# Mutational analysis of a nanobody designed against gpW

The target is the putative phage baseplate protein gpW.

Target sequence: MTRLSDSLHWQPALGSFGIVETIADIDQAIRVILRTPKGSDPHRPDFGSNIHLYLDYPIDQAVPHLVRETVEAIRLWEPRCELVKVTPSIEEAQITLRVQWKLADGVKRETEVRL

Starting nanobody, numbered sequentially along the chain: EVQLVESGGGLVQPGGSLRLSCAASGFTFDDDNLIHWVRRAPGKGEELVARIFPKTGRTYYADSVKGRFTISADISKNTAYLQMNSLRVEDTAVYYCARERIKVDNDYEANGIDHWGQGTLVTVSS

Folding the sequences together gives this model.
């Protein structure tokens, strides 16, 4: 028998003061995950993302790969948050990833990462 | 119709091993999906154990199981596995396989877990 259920994610249960530090830590972690080429940390060779492999692609070909790498890397390496949305924007060959995420409080937060 | 069927649970002594299987139908692992293993112990809520992107083979593990559990997927059999080694009493739980569809094109928006299996019981005791 197949069951359907709501989203299941591990999230920290924090008071209001602790939630501010957690938000800042998650924001920084997302930036580090996306900016660290996978394989560049010898102590954690699988940590990071493969975003760097697609930066030389034509923009219309790169964007789906960049979105996929972002989703996979964050879902793998930042389990404290629920990933909600990834929206790329392109401005004069500058690609920016807008990463929307939330905690158990349901409040959507955004981390902007310039590539 | 999407279905997930878990198997491989049972009774095992501490230090023992079990291999759980999650057979999928109604979708294929060569599509963009995230497969989760989630457990629920008596008196506790749901705990993420591991997840895998079967198409790419990328994996994640909860700290409580790192080094002891291995998640894998066989695309040709449309089946995910959880190899559980060095089992402990606190690993006793019902283990569920769950699917999250990943739709990525020019952006991504989360849909969450949309299908769960029935669960398979793992009991670790002397």
């Amino acid at each position: 028998m197949t069951r359907l259920s709501d989203s299941l994610h591990w999230q920290p249960a924090l008071g209001s003061f602790g939630i501010v530090e957690t938000i800042a830590d998650i924001d920084q972690a997302i930036r580090v995950i996306l900016r660290t080429p996978k394989g560049s940390d010898p102590h954690r060779p699988d940590f990071g993302s493969n975003i760097h492999l697609y930066l030389d692609y034509p923009i219309d070909q790169a964007v789906p790969h960049l979105v996929r790498e972002t989703v996979e890397a964050i879902r793998l390496w930042e389990p404290r948050c629920e990933l909600v949305k990834v929206t790329p924007s392109i401005e004069e060959a500058q690609i920016t990833l807008r990463v929307q995420w939330k905690l158990a409080d349901g409040v959507k937060r955004e981390t902007e990462v310039r590539l | 119709e999407v279905q997930l069927v878990e198997s491989g649970g049972g009774l095992v002594q501490p230090g023992g091993s079990l291999r759980l299987s999650c057979a999928a139908s109604g979708f294929t692992f060569d599509d963009d999906n995230l497969i989760h293993w989630v457990r629920r112990a008596p008196g506790k809520g749901e705990e993420l154990v591991a997840r895998i992107f079967p198409k790419t083979g990328r994996t994640y593990y909860a700290d409580s199981v790192k080094g002891r559990f291995t998640i894998s997927a066989d695309i040709s059999k449309n089946t995910a596995y959880l190899q559980m080694n060095s089992l402990r009493v606190e690993d006793t739980a019902v283990y569920y396989c769950a699917r999250e569809r990943i739709k990525v094109d020019n952006d991504y928006e989360a849909n969450g877990i949309d299908h769960w299996g029935q669960g398979t019981l793992v009991t670790v005791s002397s």

All structures and binding outcomes are computational predictions, untested by experiment.

## 1. R58D + D107Y

In the starting nanobody, Arg58 of CDR2 forms salt bridges with target Glu69 and Glu72, rests against Leu76 and lies near the like-charged Lys38. Asp107 of CDR3 only grazes target Val67 and Val86 to Pro88. Predicted binding is weaker, and the starting design remains the current lead. No reliable pose emerges, but aspartate at position 58 would plausibly repel the glutamates that arginine attracts.

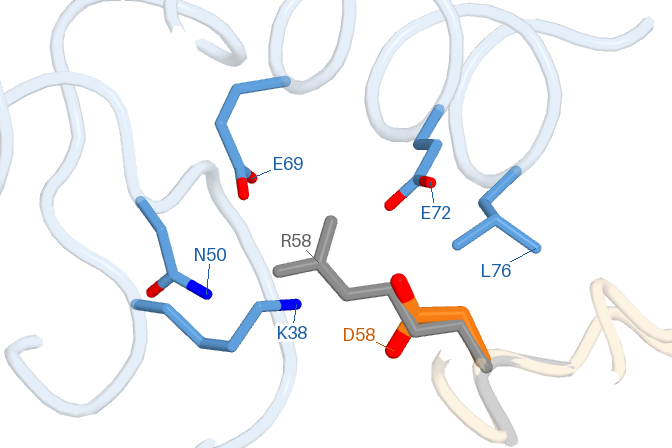
R58D overlaid on the earlier pose near target Lys38, Glu69, Glu72 and Leu76, with the old side chain gray, the new one orange and target residues blue. Each close-up shows one of several predicted models, with close polar atoms joined by dashes; the description keeps to bonds found in a majority of the models.

## 2. D32N + F53R

Asp32 of CDR1 pairs with target Arg68, while Phe53 of CDR2 lies against target Glu72 and Arg75. Predicted affinity falls sharply, and the candidate cannot be placed with confidence. Removing a negative charge and adding a positive one near the target's arginines may both be costly, although the effects cannot be separated.

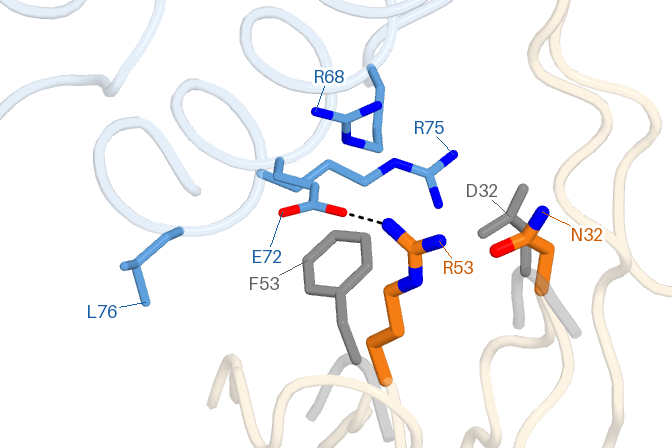
D32N + F53R with target Arg68, Glu72, Arg75 and Leu76.

## 3. E100Q + H115N

Both mutations lie in CDR3, where Glu100 forms a salt bridge with target Arg75 and His115 brushes target Thr2 and Leu4. Predicted binding is much weaker, with no dependable pose. Glutamine keeps the shape of glutamate without its charge, so the lost salt bridge is the likelier cause, though H115N may contribute.

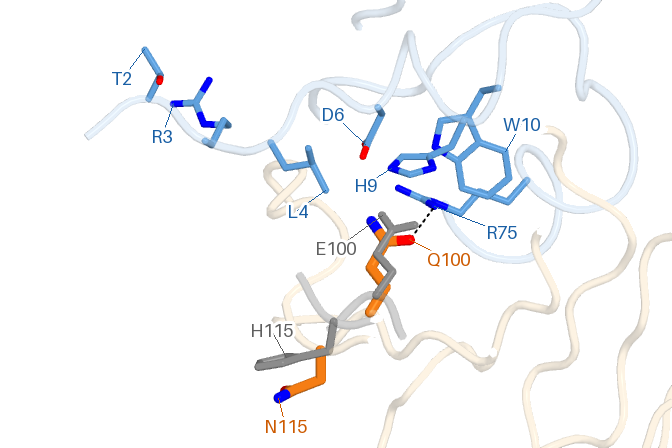
E100Q + H115N with target residues including Thr2, Leu4 and Arg75.

## 4. R58F

This candidate changes only the binder's Arg58, which engages target Glu69, Glu72 and Leu76. Predicted affinity falls relative to the starting design. The placement is too uncertain to assign new contacts. In this background, a neutral ring probably cannot make up for the salt bridges it removes from CDR2.

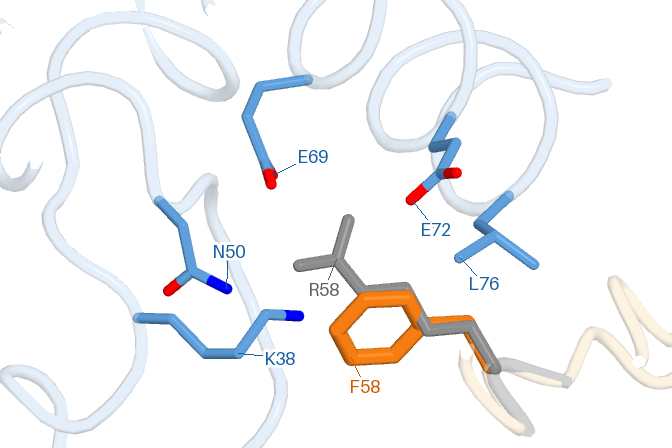
R58F overlaid on the earlier pose near target Lys38, Glu69, Glu72 and Leu76.

## 5. R51W + I102M

Arg51 of CDR2 hydrogen-bonds to the backbone of target Arg75, bringing like charges close together. Ile102 of CDR3 hardly reaches target Val71. Predicted binding is stronger, and this candidate becomes the current lead.

The new Trp51 lies against target Arg75 and Leu76, and Met102 against target Val71 and Arg75. Framework Val38 gains contact with target Trp10, while binder Asp32, Arg58 and Ile113 lose their respective interactions with target Arg68, Leu76 and Leu8. Reduced repulsion and better nonpolar packing may outweigh these losses, but neither mutation can be credited alone.

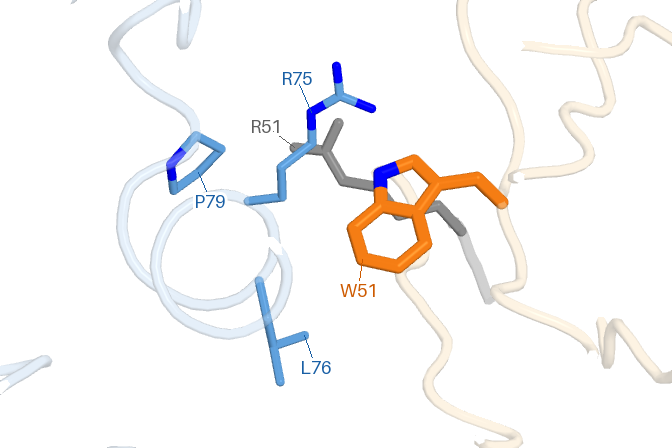
R51W with target Arg75, Leu76 and Pro79.

## 6. E109L

Glu109 of CDR3 rests against Lys85 on a target strand. With leucine in its place, predicted affinity falls far below that of the current lead, and no trustworthy pose is found. An acidic side chain may suit the neighboring lysine better than a branched hydrocarbon does, even without a modelled salt bridge.

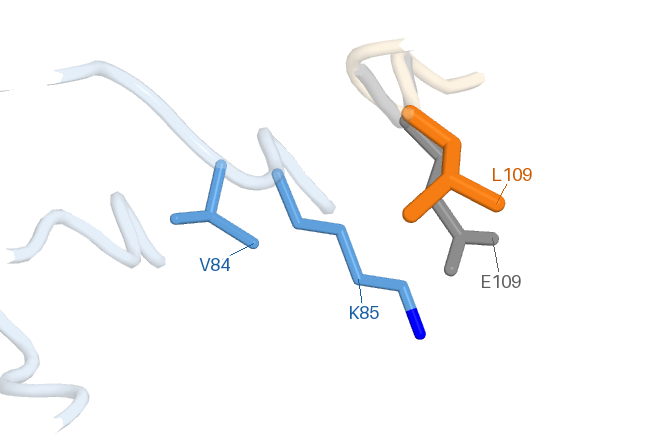
E109L beside target Val84 and Lys85.

## 7. E109D

Here the binder's Glu109, in contact with target Lys85, is shortened by one methylene group and keeps its charge. Predicted binding is much weaker, and the complex is poorly defined. Charge alone is evidently insufficient: taken with E109L, the result suggests that both the reach and the polarity of glutamate matter.

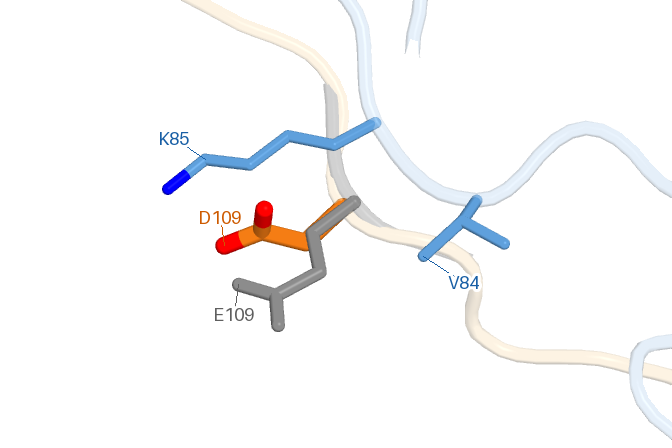
E109D beside target Val84 and Lys85.

## 8. V104D + I113Y

Within CDR3, Val104 sits against target Val67 and Arg68, and Ile113 makes only glancing contact with target Leu4, Ser7 and Trp10. Predicted affinity falls steeply, leaving no reliable pose to inspect. Aspartate may be costly to bury against target Val67 despite the nearby arginine, or tyrosine may crowd its surroundings.

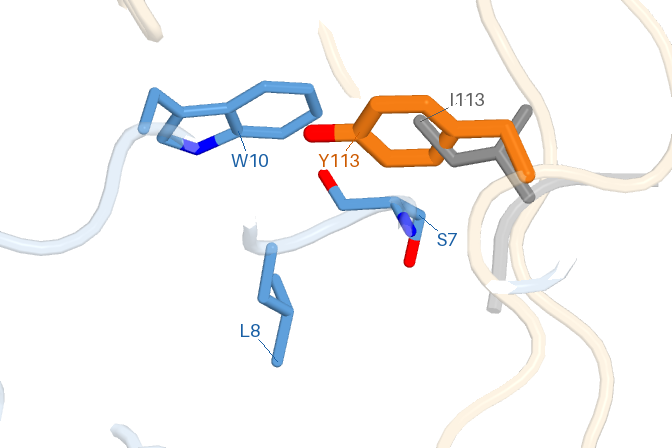
I113Y overlaid on the earlier pose near target Ser7, Leu8 and Trp10.

## 9. T56K

Thr56 of CDR2 hydrogen-bonds to target Glu72. Predicted affinity rises, and T56K joins R51W + I102M in the current lead.

The new Lys56 forms a salt bridge with target Glu72, and binder Asp32 regains its bridge to target Arg68. Meanwhile, binder Arg58 loses its bridge to target Glu69 and its packing against Glu72. The long, positive lysine appears to take over as the partner for this acidic patch.

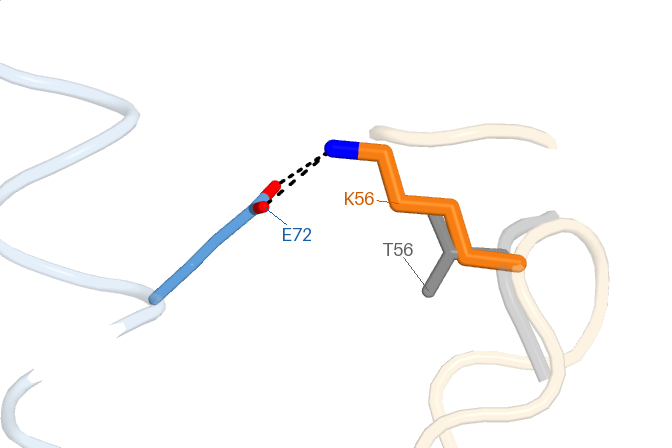
T56K beside target Glu72, with the earlier binder overlaid on the new pose.

## 10. R58F

The mutation from candidate 4 is now made in the current lead, where binder Arg58 merely lies near the like-charged target Lys38. Predicted binding is stronger, and the mutation is carried forward.

The Phe58 ring settles against target Glu72 and Leu76, and binder Ile113 recovers contact with target Leu8. Arginine has no salt bridges left to lose here, so the exchange probably trades repulsion for useful packing. The same mutation can thus have opposite effects depending on what its neighbors supply.

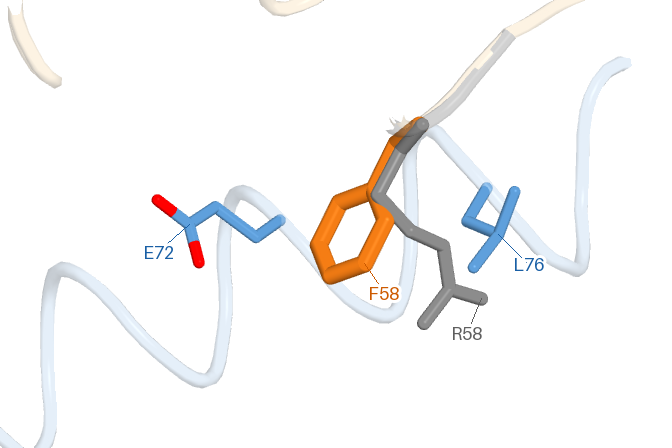
R58F near target Glu72 and Leu76, with the earlier binder overlaid on the new pose.

## 11. E100T

Glu100 of CDR3 still forms its salt bridge with target Arg75. Threonine brings a large fall in predicted affinity, and the binder has no well-defined placement. A short, neutral side chain cannot preserve the charge pair, and this single mutation supports the explanation proposed for candidate 3.

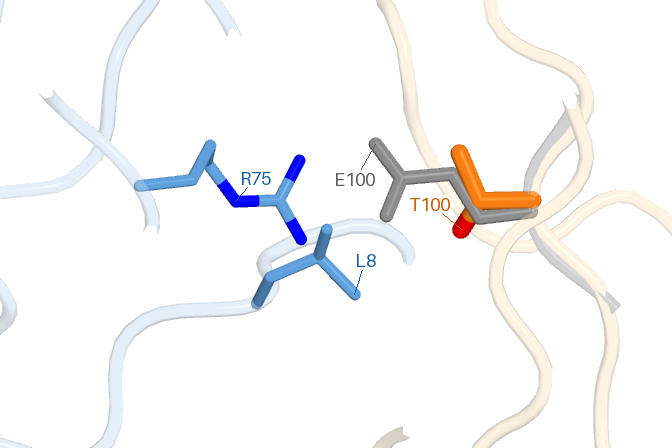
E100T overlaid on the earlier pose near target Leu8 and Arg75.

## 12. D107I

Asp107 of CDR3 only skims target Val67, Val86, Thr87 and Pro88. Predicted binding is far weaker with isoleucine. The new side chain contacts target Thr87, but the pose shifts and binder Phe58 loses contact with target Leu76. The local contacts do not explain so large an effect; aspartate may help set the shape of the loop.

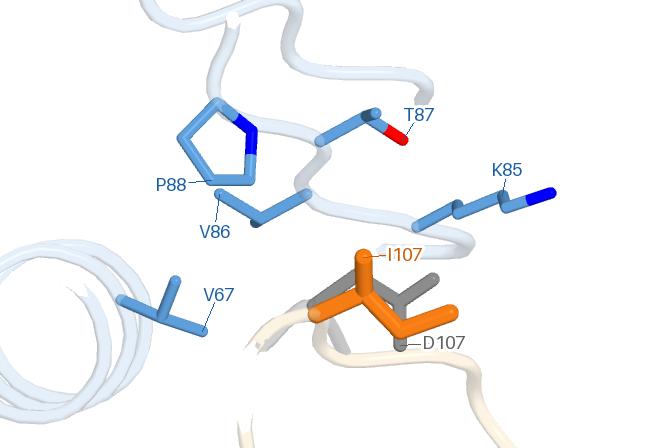
D107I with target Val67 and Lys85 to Pro88.

## 13. F53D

In the current lead, Phe53 of CDR2 leans on target Glu72. Predicted affinity falls markedly. Asp53 finds no stable contact with the target, binder Asp31 loses its backbone hydrogen bond to target Arg68, and binder Phe58 separates from target Glu72. Losing the ring and placing an acid near a glutamate probably loosens the surrounding interface.

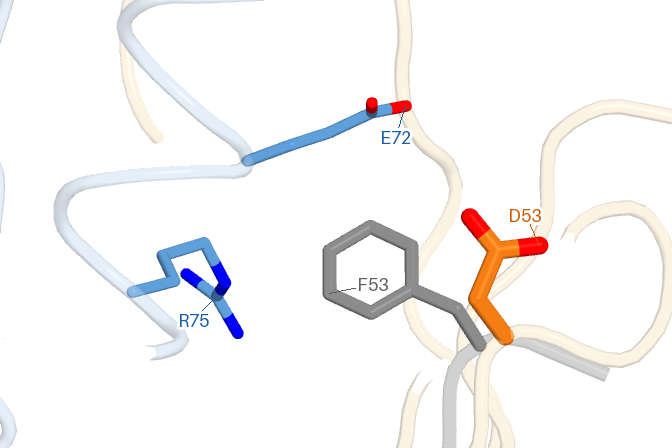
F53D near target Glu72 and Arg75.

## 14. Y108I

Tyr108 of CDR3 nestles among target Val71, Leu83, Lys85 and Val86, and its backbone hydrogen-bonds to that of Val86. The candidate has much weaker predicted binding and no credible pose. Isoleucine is hydrophobic but likely too short to span the target's helix and strand as the aromatic ring does.

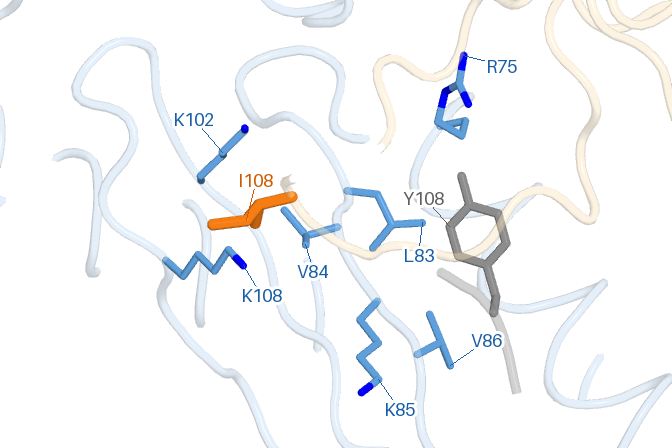
Y108I overlaid on the earlier pose near target Arg75 and Leu83 to Val86.

## 15. Y108V

Valine now replaces the binder's Tyr108, which contacts target Val71 and the strand around Val86. Again predicted affinity falls sharply, and the binding geometry is unresolved. Valine and isoleucine both suit strands and can form backbone hydrogen bonds, so the shared outcome points to the missing tyrosine side chain.

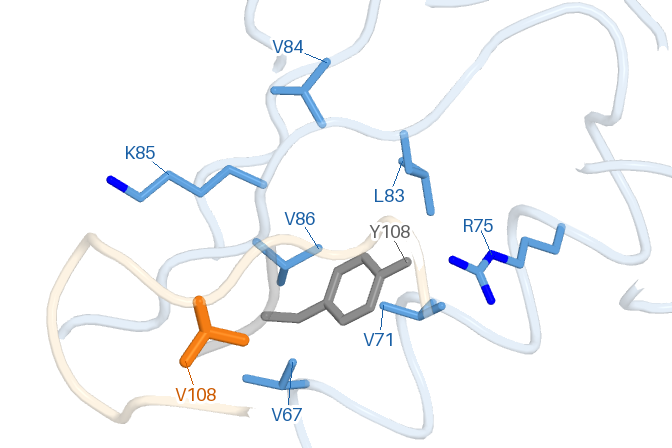
Y108V with target Val67, Val71, Arg75 and Leu83 to Val86.

## 16. V104W

This mutation enlarges Val104 of CDR3, which sits against target Val67 and Arg68. Predicted binding is far weaker. Trp104 keeps those contacts and reaches target Val71, but the pose moves. Binder Asp31 and Asp32 lose their bonds to target Arg68, and binder Met102 loses target Val71. Binder Lys56 gains a salt bridge with target Glu69 while approaching the like-charged Arg68. The bulky ring seems to make room for itself at the expense of established contacts.

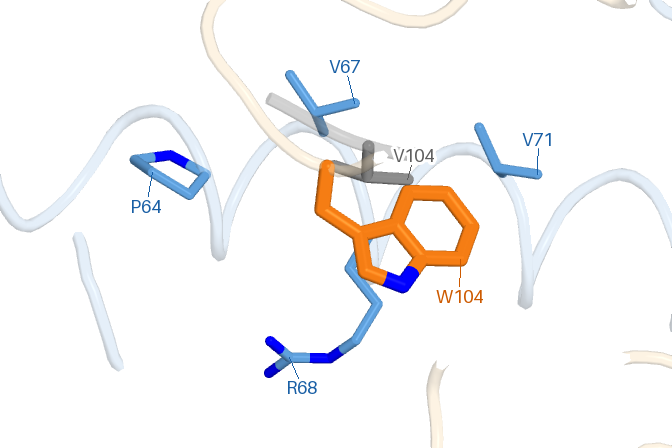
V104W with target Pro64, Val67, Arg68 and Val71.

## 17. F53K

Lysine replaces Phe53 of CDR2, whose ring contacts target Glu72. Predicted affinity falls steeply, and the current lead is unchanged. Lys53 both touches target Glu72 and forms a salt bridge with it, but also lies near target Arg68; framework Val38 gains contact with target Trp10. Together with F53D and the candidate containing F53R, this suggests that a neutral ring suits this mixed-charge surface better than either charge does.

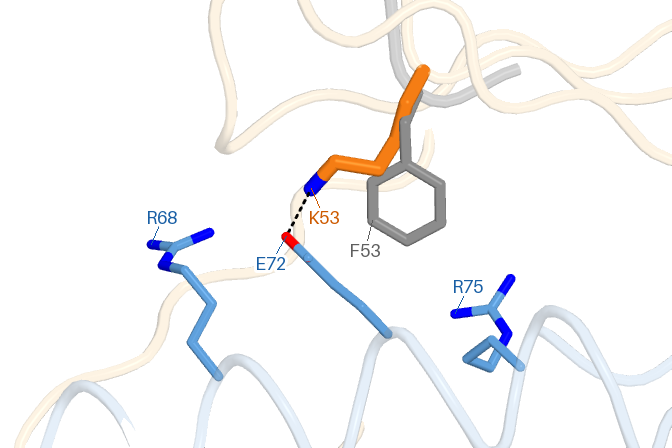
F53K with target Arg68, Glu72 and Arg75.

## Final design and target preferences

The best design is candidate 10, which carries R51W + T56K + R58F + I102M. Its modelled interface is confident, and its predicted binding is much stronger than that of the starting nanobody.

Final sequence: EVQLVESGGGLVQPGGSLRLSCAASGFTFDDDNLIHWVRRAPGKGEELVAWIFPKKGFTYYADSVKGRFTISADISKNTAYLQMNSLRVEDTAVYYCARERMKVDNDYEANGIDHWGQGTLVTVSS

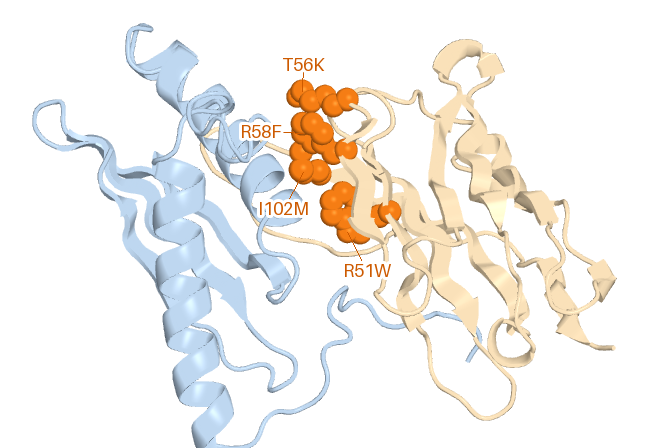
The whole final complex, with the target pale blue, the binder pale orange and side chains that differ from the start as orange spheres.

Along the target helix, the predictions favor matched charges: binder Asp32 opposite target Arg68, binder Lys56 opposite target Glu72, and binder Glu100 opposite target Arg75. Around these pairs they favor the binder's aromatic Phe53, the jointly introduced Trp51 and Met102, and a compact, nonpolar Val104. Phe58 is favored in the background where Lys56 already supplies the salt bridge.

Along the target strand, binder Tyr108 and Ala110 make backbone hydrogen bonds with target Val86 and Val84, respectively. Here the predictions favor keeping the binder's large Tyr108 ring, its full-length Glu109 and even the lightly contacting Asp107. The target's N-terminal Leu4, Leu8 and Trp10 are covered by binder residues including His36, Leu48, Tyr96, Ile113 and Trp116, a patch these candidates leave largely untested.

The predictions disfavor charge at binder position 53, neutral replacements for Glu100, a bulky ring at 104, smaller aliphatic residues at 108, and nonpolar replacements at 107 or 109. An added contact or salt bridge does not by itself raise predicted affinity, particularly when it shifts the pose or brings like charges together.